Variants of a nanobody directed at Cas2

The target is CRISPR-associated protein Cas2, from Bacillales.

Target sequence: MNRVAVITVGKTHSGKTTFAKALERQLANAIVVDQDNHAEILKTYYPVLVPKEGANAIKYALTQTIVDHAVDQTDCHVISCNANRNRQGRLKLLDFYRSKGFTTILVNFDMADELLETRIDQSGRDTSILRTVSSFHDVLKRQQAESIDNPGVTPTPDEADYLIHVANEQQVEAAISDIIIIASRGNGS

Starting nanobody, numbered sequentially along the chain: QVQLQESGGGLVQAGGSLRLSCTTSGFTVSEYVMSWFRQAPGEEREFVGEILGELGTTRYADSVKGRFTISRDNAKNTFYLQMNSLKTEDTAVYYCARGKYVGGSDPEEYYDPWGQGTQVTVSS

In silico complex, binder last:
């Protein structure tokens, strides 16, 4: 099976969602899986089901249902659009897609913290999906602390078949171009 | 005319470093997949690694990950293989090759052209 799984890694407001949507438009037969969309659906239509504390088990179950369908019932490429900054969780996700025959591509969004703070200030993103903090500034502050305390949050080249770094908005189209090249190479099996 | 030429091979002690160059002409290296292969005496040709695309996205064989690094200089139409922490099993003729996007199961169908090769010998 000659499919790609594109896994984003990055802090909030680093451009992951913009990238994922642009890649979905340009890579034929691809689907974006974004847990924030699933959180939004749950908060909007099923708010009583959303846990106030602890693991958001229903969000993860919904996400896994969509992923399993895409993987097992279609031939789509999959774009997993999440922070993916926990190394153990990221490696399990990569192992899952590799076990299903996907070529794995990590895209690390390595944007300066000052730019992220500016983007949060300018963003109109709905904070209702946040459970444990009241703002995306608080999300970013936690993520900055994680980077200091755990150098393993940044992916290394040995984790996936390919690792792409995106440090600014100008590099997004180049990253998409590289991914399309990678997806095209598998036709000869 | 499309051409590739490897250089930088030689004799080096185990644990040492060596840098190979592949000088190209007749095409723009950033527009292709550029790959390194190696072949030890009596063995089949083995993929070492590749560089592709506008960002210079790389991939490596498991046997060389963490020790070898591929880079390129688009202004010189050259790409490189930096080999560190060399082992005696890295002894081989090293080839650079320009990769196609689509090919058959035969490596010669995937890559056109190939360089002539450069010998790397790692002594104990």
């Amino acid at each position: 099976m000659n499919r790609v799984a594109v896994i984003t890694v990055g802090k909030t407001h680093s451009g992951k969602t913009t990238f994922a949507k642009a890649l979905e438009r340009q890579l034929a037969n691809a689907i974006v899986v974004d847990q924030d969309n699933h959180a939004e659906i749950l908060k909007t239509y099923y708010p009583v089901l959303v846990p106030k504390e602890g693991a958001n088990a229903i969000k993860y179950a919904l996400t896994q249902t969509i992923v399993d369908h895409a993987v097992d019932q279609t031939d789509c490429h999959v774009i997993s659009c999440n922070a993916n900054r926990n190394r153990q969780g990221r490696l399990k996700l990569l192992d899952f897609y590799r076990s299903k025959g996907f070529t794995t591509i990590l895209v690390n969004f390595d944007m300066a913290d000052e730019l992220l703070e500016t983007r949060i200030d300018q963003s109109g993103r709905d904070t209702s999906i946040l459970r444990t903090v009241s703002s995306f500034h608080d999300v970013l502050k936690r993520q900055q602390a994680e980077s200091i305390d755990n150098p393993g949050v940044t992916p290394t080249p040995d984790e996936a078949d390919y690792l792409i770094h995106v440090a600014n908005e100008q590099q997004v189209e180049a990253a998409i171009s590289d991914i399309i090249i990678i997806a095209s190479r598998g036709n000869g099996s | 005319q499309v051409q590739l030429q490897e250089s930088g091979g030689g004799l080096v002690q185990a644990g040492g470093s060596l840098r190979l160059s592949c000088t190209t002409s007749g095409f723009t290296v950033s527009e292709y997949v550029m790959s390194w292969f190696r072949q030890a005496p009596g063995e089949e040709r083995e993929f070492v690694g590749e560089i592709l695309g506008e960002l210079g996205t790389t991939r490596y064989a498991d046997s060389v990950k963490g020790r070898f690094t591929i880079s390129r200089d688009n202004a010189k139409n050259t790409f490189y293989l930096q080999m560190n922490s060399l082992k005696t099993e890295d002894t081989a003729v090293y080839y650079c090759a320009r990769g196609k996007y689509v090919g058959g199961s035969d490596p010669e169908e995937y890559y056109d052209p190939w360089g002539q090769g450069t010998q790397v010998t790692v002594s104990s």

None of these nanobodies has been made or assayed, so all structures and effects on binding are predictions.

The first candidate carries leucine in place of Gly99, in the nanobody's CDR3, and its computed binding goes up. Glycine makes no lasting contact with Cas2, whereas leucine lies against target Arg185, probably giving the aliphatic part of that side chain a nonpolar surface to rest on. Nanobody Glu109 gains a salt bridge to the same arginine, although Val33 loses touch with it and Tyr101 leaves target Ile181. This candidate becomes the working design.

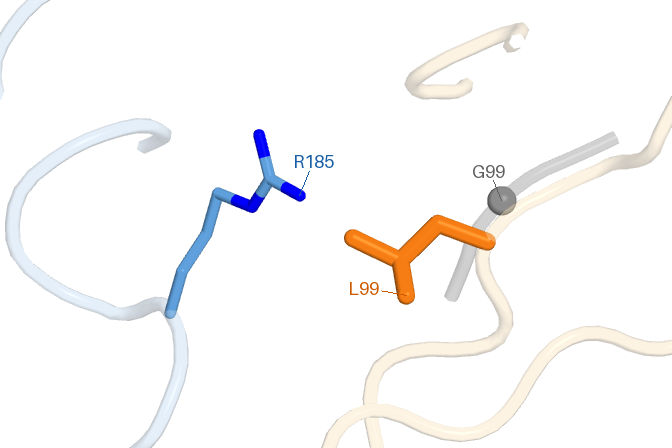
Leucine in place of Gly99 beside target Arg185, with the old residue in gray, the new one in orange and the target in blue. Each close-up shows one of several predicted models, with close polar atoms joined by dashes; a bond that most other predictions lack is treated as absent in the text.

With arginine in place of Glu54, in CDR2, predicted affinity is far lower than that of the working design. The glutamate rests on target Ala174 and hydrogen-bonds through its backbone to target Asp178. The variant cannot be placed reliably on Cas2, and the old contacts do not explain why reversing this charge costs so much.

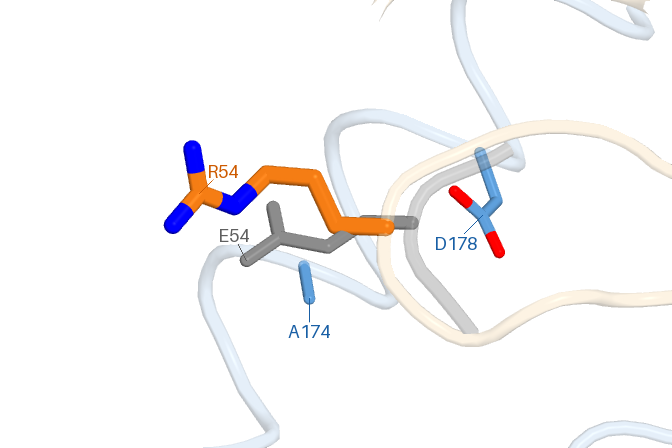
Arginine in place of Glu54, with target Ala174 and Asp178.

Glycine in place of Ser105, in CDR3, is predicted to impair binding. Neither residue holds a contact with Cas2. Elsewhere, nanobody Thr57 settles against target Asp178, but Glu109 loses its salt bridge to target Arg185, which suggests an indirect effect of a more flexible loop.

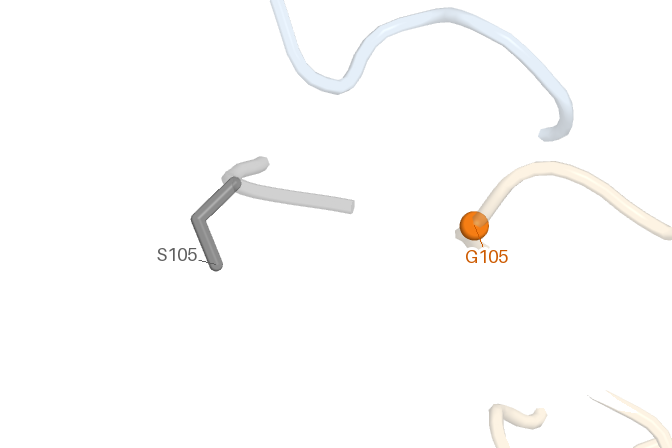
Glycine in place of Ser105, with the earlier nanobody superimposed on the new pose.

The next candidate combines tyrosine in place of Glu50, histidine in place of Leu55, asparagine in place of Tyr101 and glutamine in place of Glu109, and computed binding goes down sharply. In the working design's CDR2, Glu50 hydrogen-bonds to target Tyr162 and pairs with the charge of target Arg185, while Leu55 covers target Ala174 and Ala175. In CDR3, Tyr101 engages target Ser184 and Glu109 also pairs with Arg185. No dependable complex emerges. Removing both acidic partners of the arginine is a plausible cause, but the mutations cannot be judged separately.

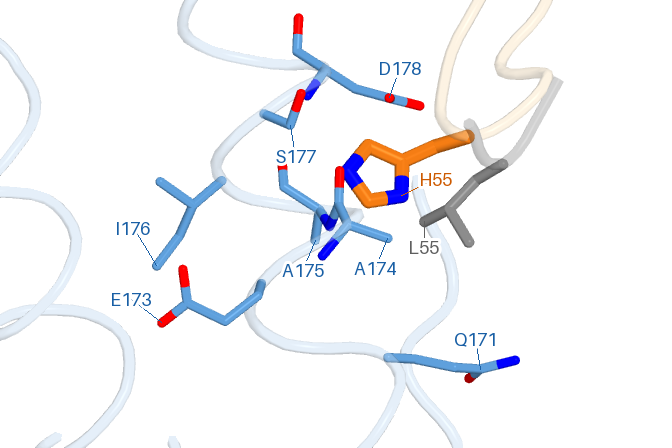
Histidine in place of Leu55, superimposed on the earlier pose near target Gln171, Ala174, Ala175 and Asp178.

Phenylalanine in place of Asp106, in CDR3, leaves predicted affinity about the same. The aspartate has no regular partner on Cas2, while the ring lies against target Arg185, as aromatic groups often do with arginine. The salt bridge from nanobody Glu109 to that residue disappears, so gain and loss may cancel. The working design is unchanged.

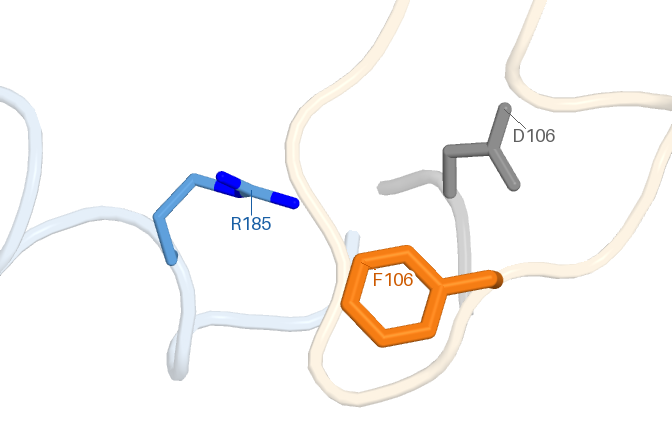
Phenylalanine in place of Asp106 beside target Arg185, with the earlier nanobody superimposed on the new pose.

Glutamine in place of Arg59, in CDR2, is predicted to impair binding severely. The arginine lies along target Asp161 and Tyr162 and hydrogen-bonds to the tyrosine. It also sits near the like charge of target Arg185, yet the neutral replacement yields no convincing binding mode. Its reach and contacts appear to outweigh any repulsion.

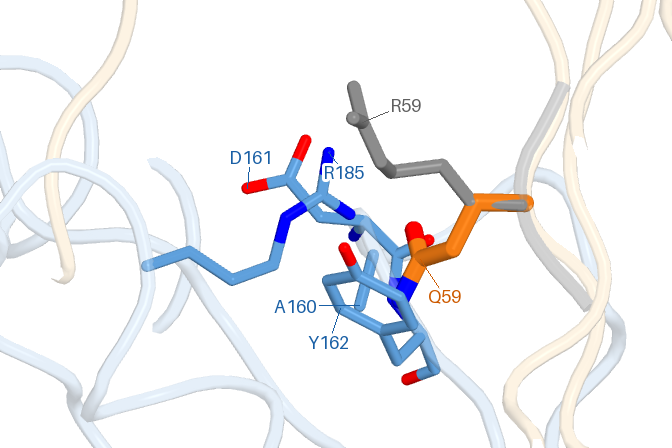
Glutamine in place of Arg59, superimposed on the earlier pose near target Asp161, Tyr162 and Arg185.

When CDR3 carries leucine in place of Tyr101, computed binding goes down steeply. Tyrosine leans on target Ser184 and hydrogen-bonds to its backbone. A leucine side chain cannot form that bond, which may account for the loss, though the variant's placement is too uncertain to confirm this.

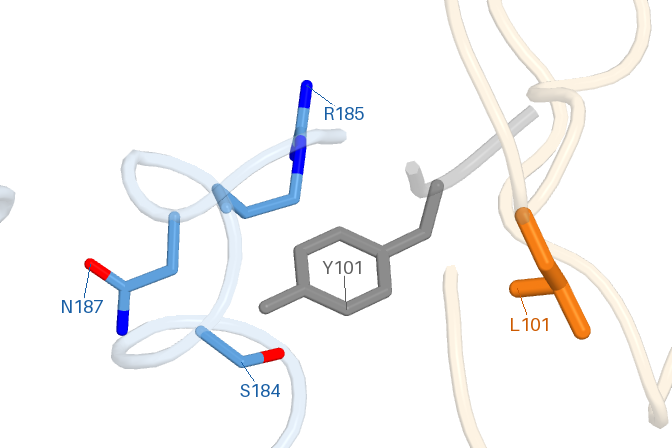
Leucine in place of Tyr101, with target Ser184, Arg185 and Asn187.

For phenylalanine in place of Arg59, predicted affinity is much lower, and the complex is poorly defined. The ring supplies bulk but has neither a positive charge to set beside target Asp161 nor a hydrogen-bond donor for target Tyr162. Size alone seems insufficient here.

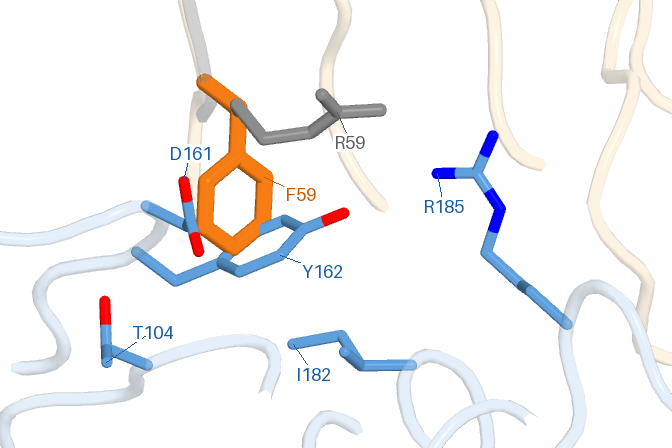
Phenylalanine in place of Arg59, superimposed on the earlier pose near target Asp161, Tyr162 and Arg185.

A candidate with leucine in place of Gly104, in CDR3, has lower predicted affinity. Neither residue touches Cas2 consistently, and framework Lys65 even gains a hydrogen bond to the backbone of target Ala160. The contacts leave the decline unexplained, although the loop may need the conformational freedom of glycine.

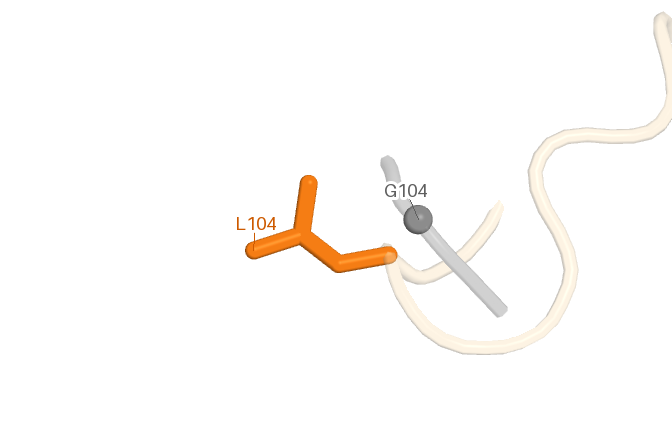
Leucine in place of Gly104, with the earlier nanobody superimposed on the new pose.

With serine in place of Thr57, in CDR2, computed binding goes down by a wide margin. Threonine fits against target Tyr162 and Ile164 and hydrogen-bonds to target Asp178. Serine keeps the hydroxyl but lacks the methyl group, so the absence of a well-defined complex suggests that nonpolar contact matters at this position.

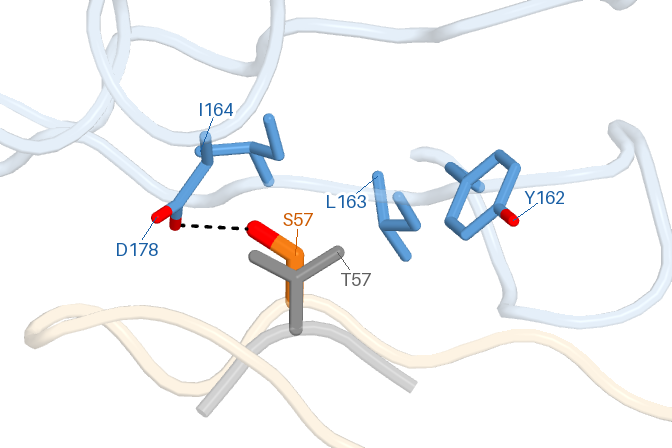
Serine in place of Thr57, with target Tyr162, Ile164 and Asp178.

Another candidate combines arginine in place of Glu54, proline in place of Thr57, glycine in place of Ser105 and phenylalanine in place of Asp106, and the set is predicted to improve binding. Arg54 keeps the contact with target Ala174 and the backbone hydrogen bond to target Asp178. Pro57 gives up threonine's hydrogen bond and sets its ring against target Ile164 and Asp178. Gly105 only grazes target Arg185, Asn187 and Gly188, while Phe106 rests on Arg185. Nanobody Arg59 loses its hydrogen bond to target Tyr162 but escapes the nearby charge of Arg185, and the Glu109 salt bridge is lost.

Taken singly, Arg54 and Gly105 lower predicted affinity and Phe106 is neutral. Proline may stiffen CDR2 in a useful shape, but it has not been examined alone, and the gain could depend on the combination. All four mutations join Leu99 in the working design.

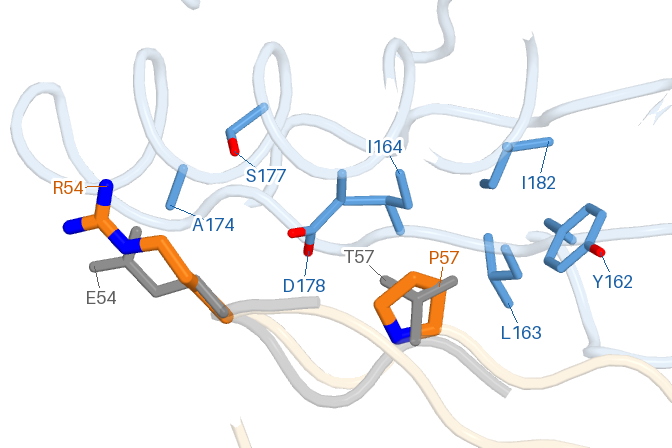
Proline in place of Thr57 and arginine in place of Glu54, with target Tyr162, Ile164, Ala174 and Asp178.

On this background, tyrosine in place of Arg59 makes computed binding go down heavily. The arginine now simply lies against target Asp161 and Tyr162, yet even a ring bearing a hydroxyl gives no credible bound arrangement. The value of arginine therefore seems to extend beyond its earlier hydrogen bond.

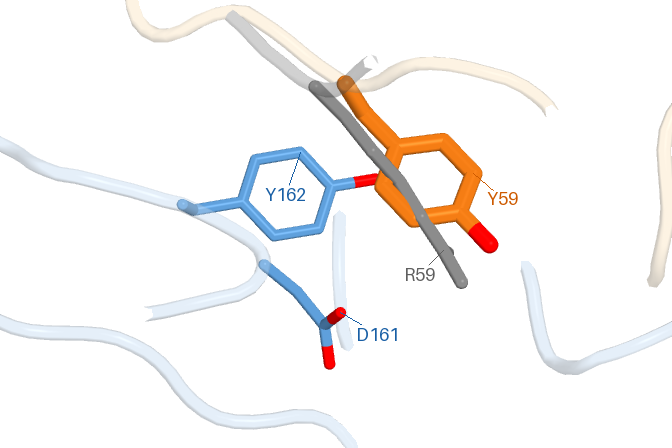
Tyrosine in place of Arg59, with target Asp161 and Tyr162.

Isoleucine in place of Arg59 also gives far lower predicted affinity, with no settled position on Cas2. A short, branched hydrocarbon is probably a poor substitute for a long, positively charged side chain next to the acidic target Asp161.

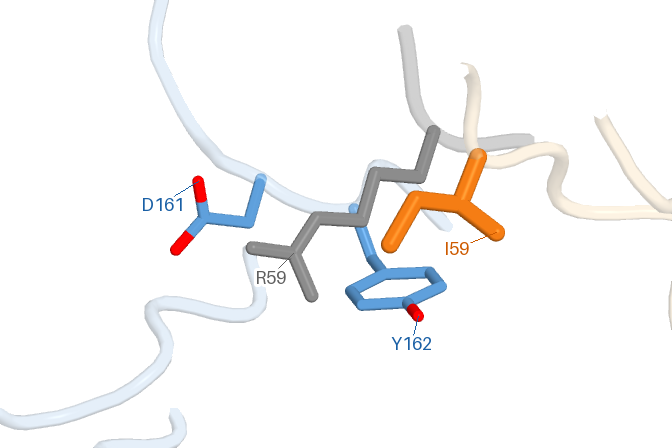
Isoleucine in place of Arg59, with target Asp161 and Tyr162.

With histidine in place of Pro107, in CDR3, predicted affinity is higher. Neither residue makes a persistent contact with Cas2, so the benefit appears indirect, perhaps because removing proline lets the loop adjust. Nanobody Gly103 gains a backbone-to-backbone hydrogen bond with target Gly186, while Val102 leaves target Ser184. Framework Lys65 now touches target Asp158 and hydrogen-bonds to the backbone of target Ala160. His107 is retained in the working design.

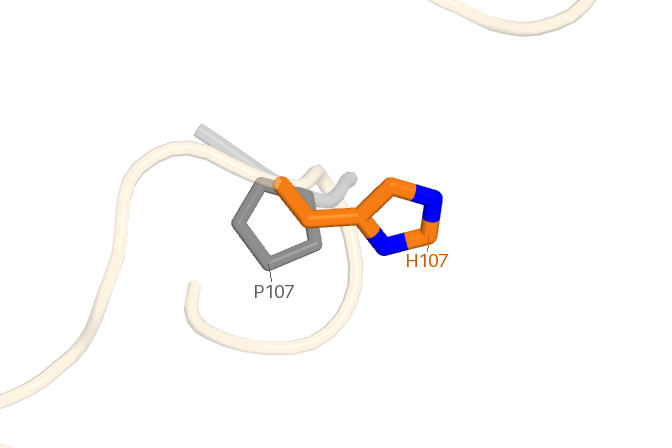
Histidine in place of Pro107, with no target residue near enough to be drawn.

Glutamate in place of Arg54, valine in place of Pro57, lysine in place of Gly104 and aspartate in place of Phe106 are together predicted to impair binding greatly. Positions 54 and 57 keep their partners. In CDR3, the backbone hydrogen bonds from Gly104 to target Arg185 and Gly186 give way to simple contact between lysine and Gly186, and Asp106 forms a salt bridge with Arg185 where the ring lay. Nanobody Leu99 loses that arginine, Leu52 loses target Ile181, and Lys65 loses its bond to target Ala160. Nanobody Arg59 regains its bond to target Tyr162 but again approaches Arg185, which Val102 now touches. The new salt bridge apparently cannot offset the lost packing and backbone bonds, though no single mutation can be blamed.

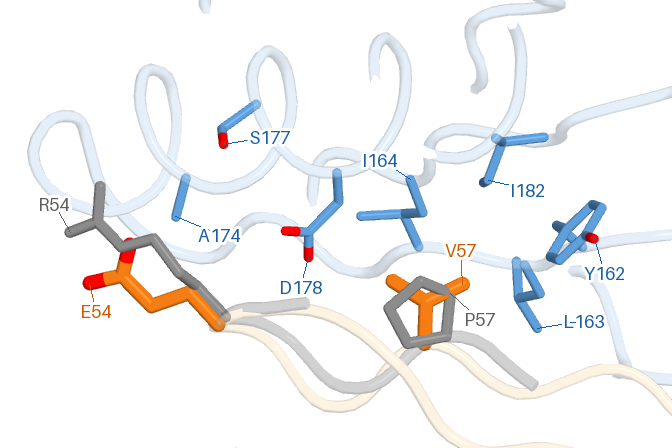
Valine in place of Pro57 and glutamate in place of Arg54, with target Tyr162, Ile164, Ala174 and Asp178.

With isoleucine in place of Val33, in CDR1, computed binding is essentially unchanged. Valine only brushes target Ile181 and Arg185, and the larger side chain makes fuller contact with Ile181. This added hydrophobic contact seems to matter little, and the working design keeps valine.

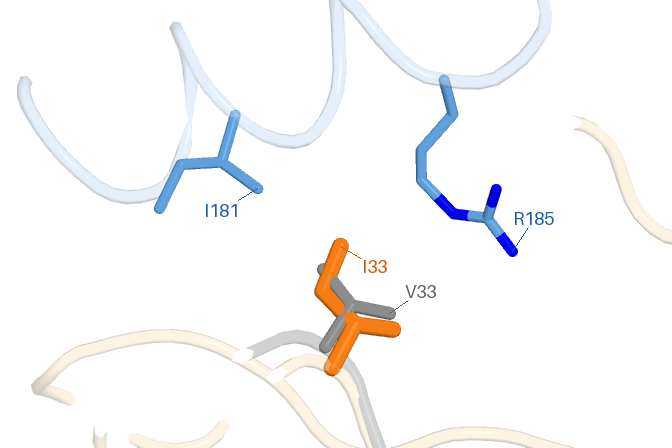
Isoleucine in place of Val33, with target Ile181 and Arg185.

In a candidate with tryptophan in place of Leu55, tyrosine in place of Pro57, lysine in place of Arg59 and glutamine in place of Phe106, predicted affinity is far lower. Leu55 ordinarily fits against target Gln171, Ala174 and Ala175, and Pro57 against target Tyr162, Ile164 and Asp178, so large rings may crowd both sites. Lysine keeps the charge at position 59 without the guanidinium group, and glutamine removes the ring from target Arg185. With no trustworthy complex and several simultaneous mutations, these explanations remain tentative.

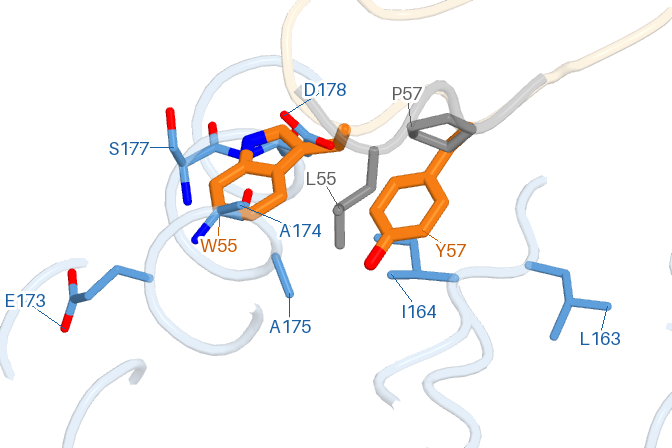
Tryptophan in place of Leu55 and tyrosine in place of Pro57, superimposed on the earlier pose near target Ile164, Ala174, Ala175 and Asp178.

Leucine in place of Glu50, in CDR2, makes computed binding go down drastically and leaves the nanobody's position unresolved. Leucine can form neither the hydrogen bond to target Tyr162 nor the salt bridge with target Arg185, which suggests that the carboxylate is an important anchor.

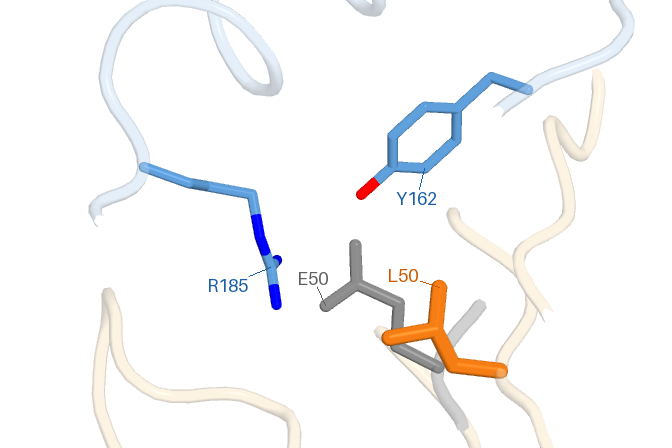
Leucine in place of Glu50, with target Tyr162 and Arg185.

The best design of the series carries Arg54, Pro57, Leu99, Gly105, Phe106 and His107. Its interface is modelled with confidence, and its predicted affinity is far higher than that of the starting nanobody.

Final sequence: QVQLQESGGGLVQAGGSLRLSCTTSGFTVSEYVMSWFRQAPGEEREFVGEILGRLGPTRYADSVKGRFTISRDNAKNTFYLQMNSLKTEDTAVYYCARLKYVGGGFHEEYYDPWGQGTQVTVSS

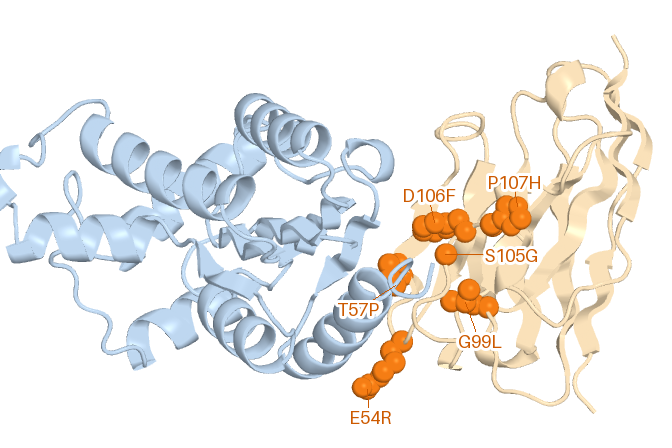
The final complex, with Cas2 in pale blue, the nanobody in pale orange and side chains that differ from the start as orange spheres.

The predictions favor a binder that surrounds target Arg185 with complementary chemistry: a carboxylate at position 50, an aliphatic side chain at 99, and hydrogen bonds from Tyr111 and the backbone of Gly104 and Gly105. An aromatic ring at 106 fits this arrangement, although it brings no gain alone. Nanobody Gly103 and Gly104 also bond to the backbone of the target loop that follows the arginine, and histidine is preferred to proline at nearby position 107. In CDR2, the favored design sets Leu52, Leu55 and Pro57 against the target helix around Asp178 and the strand bearing Tyr162 and Ile164, with the backbone of positions 54 and 55 bonding to Asp178. Arginine is preferred at 59, beside target Asp161 and Tyr162, over every replacement examined.

The predictions argue against leucine at 50, 101 or 104, serine at 57 and, less certainly, large aromatic residues at 55 and 57. They also show that preferences depend on context, since Arg54 and Gly105 are each unfavorable alone and should be carried only with the mutations that accompany them.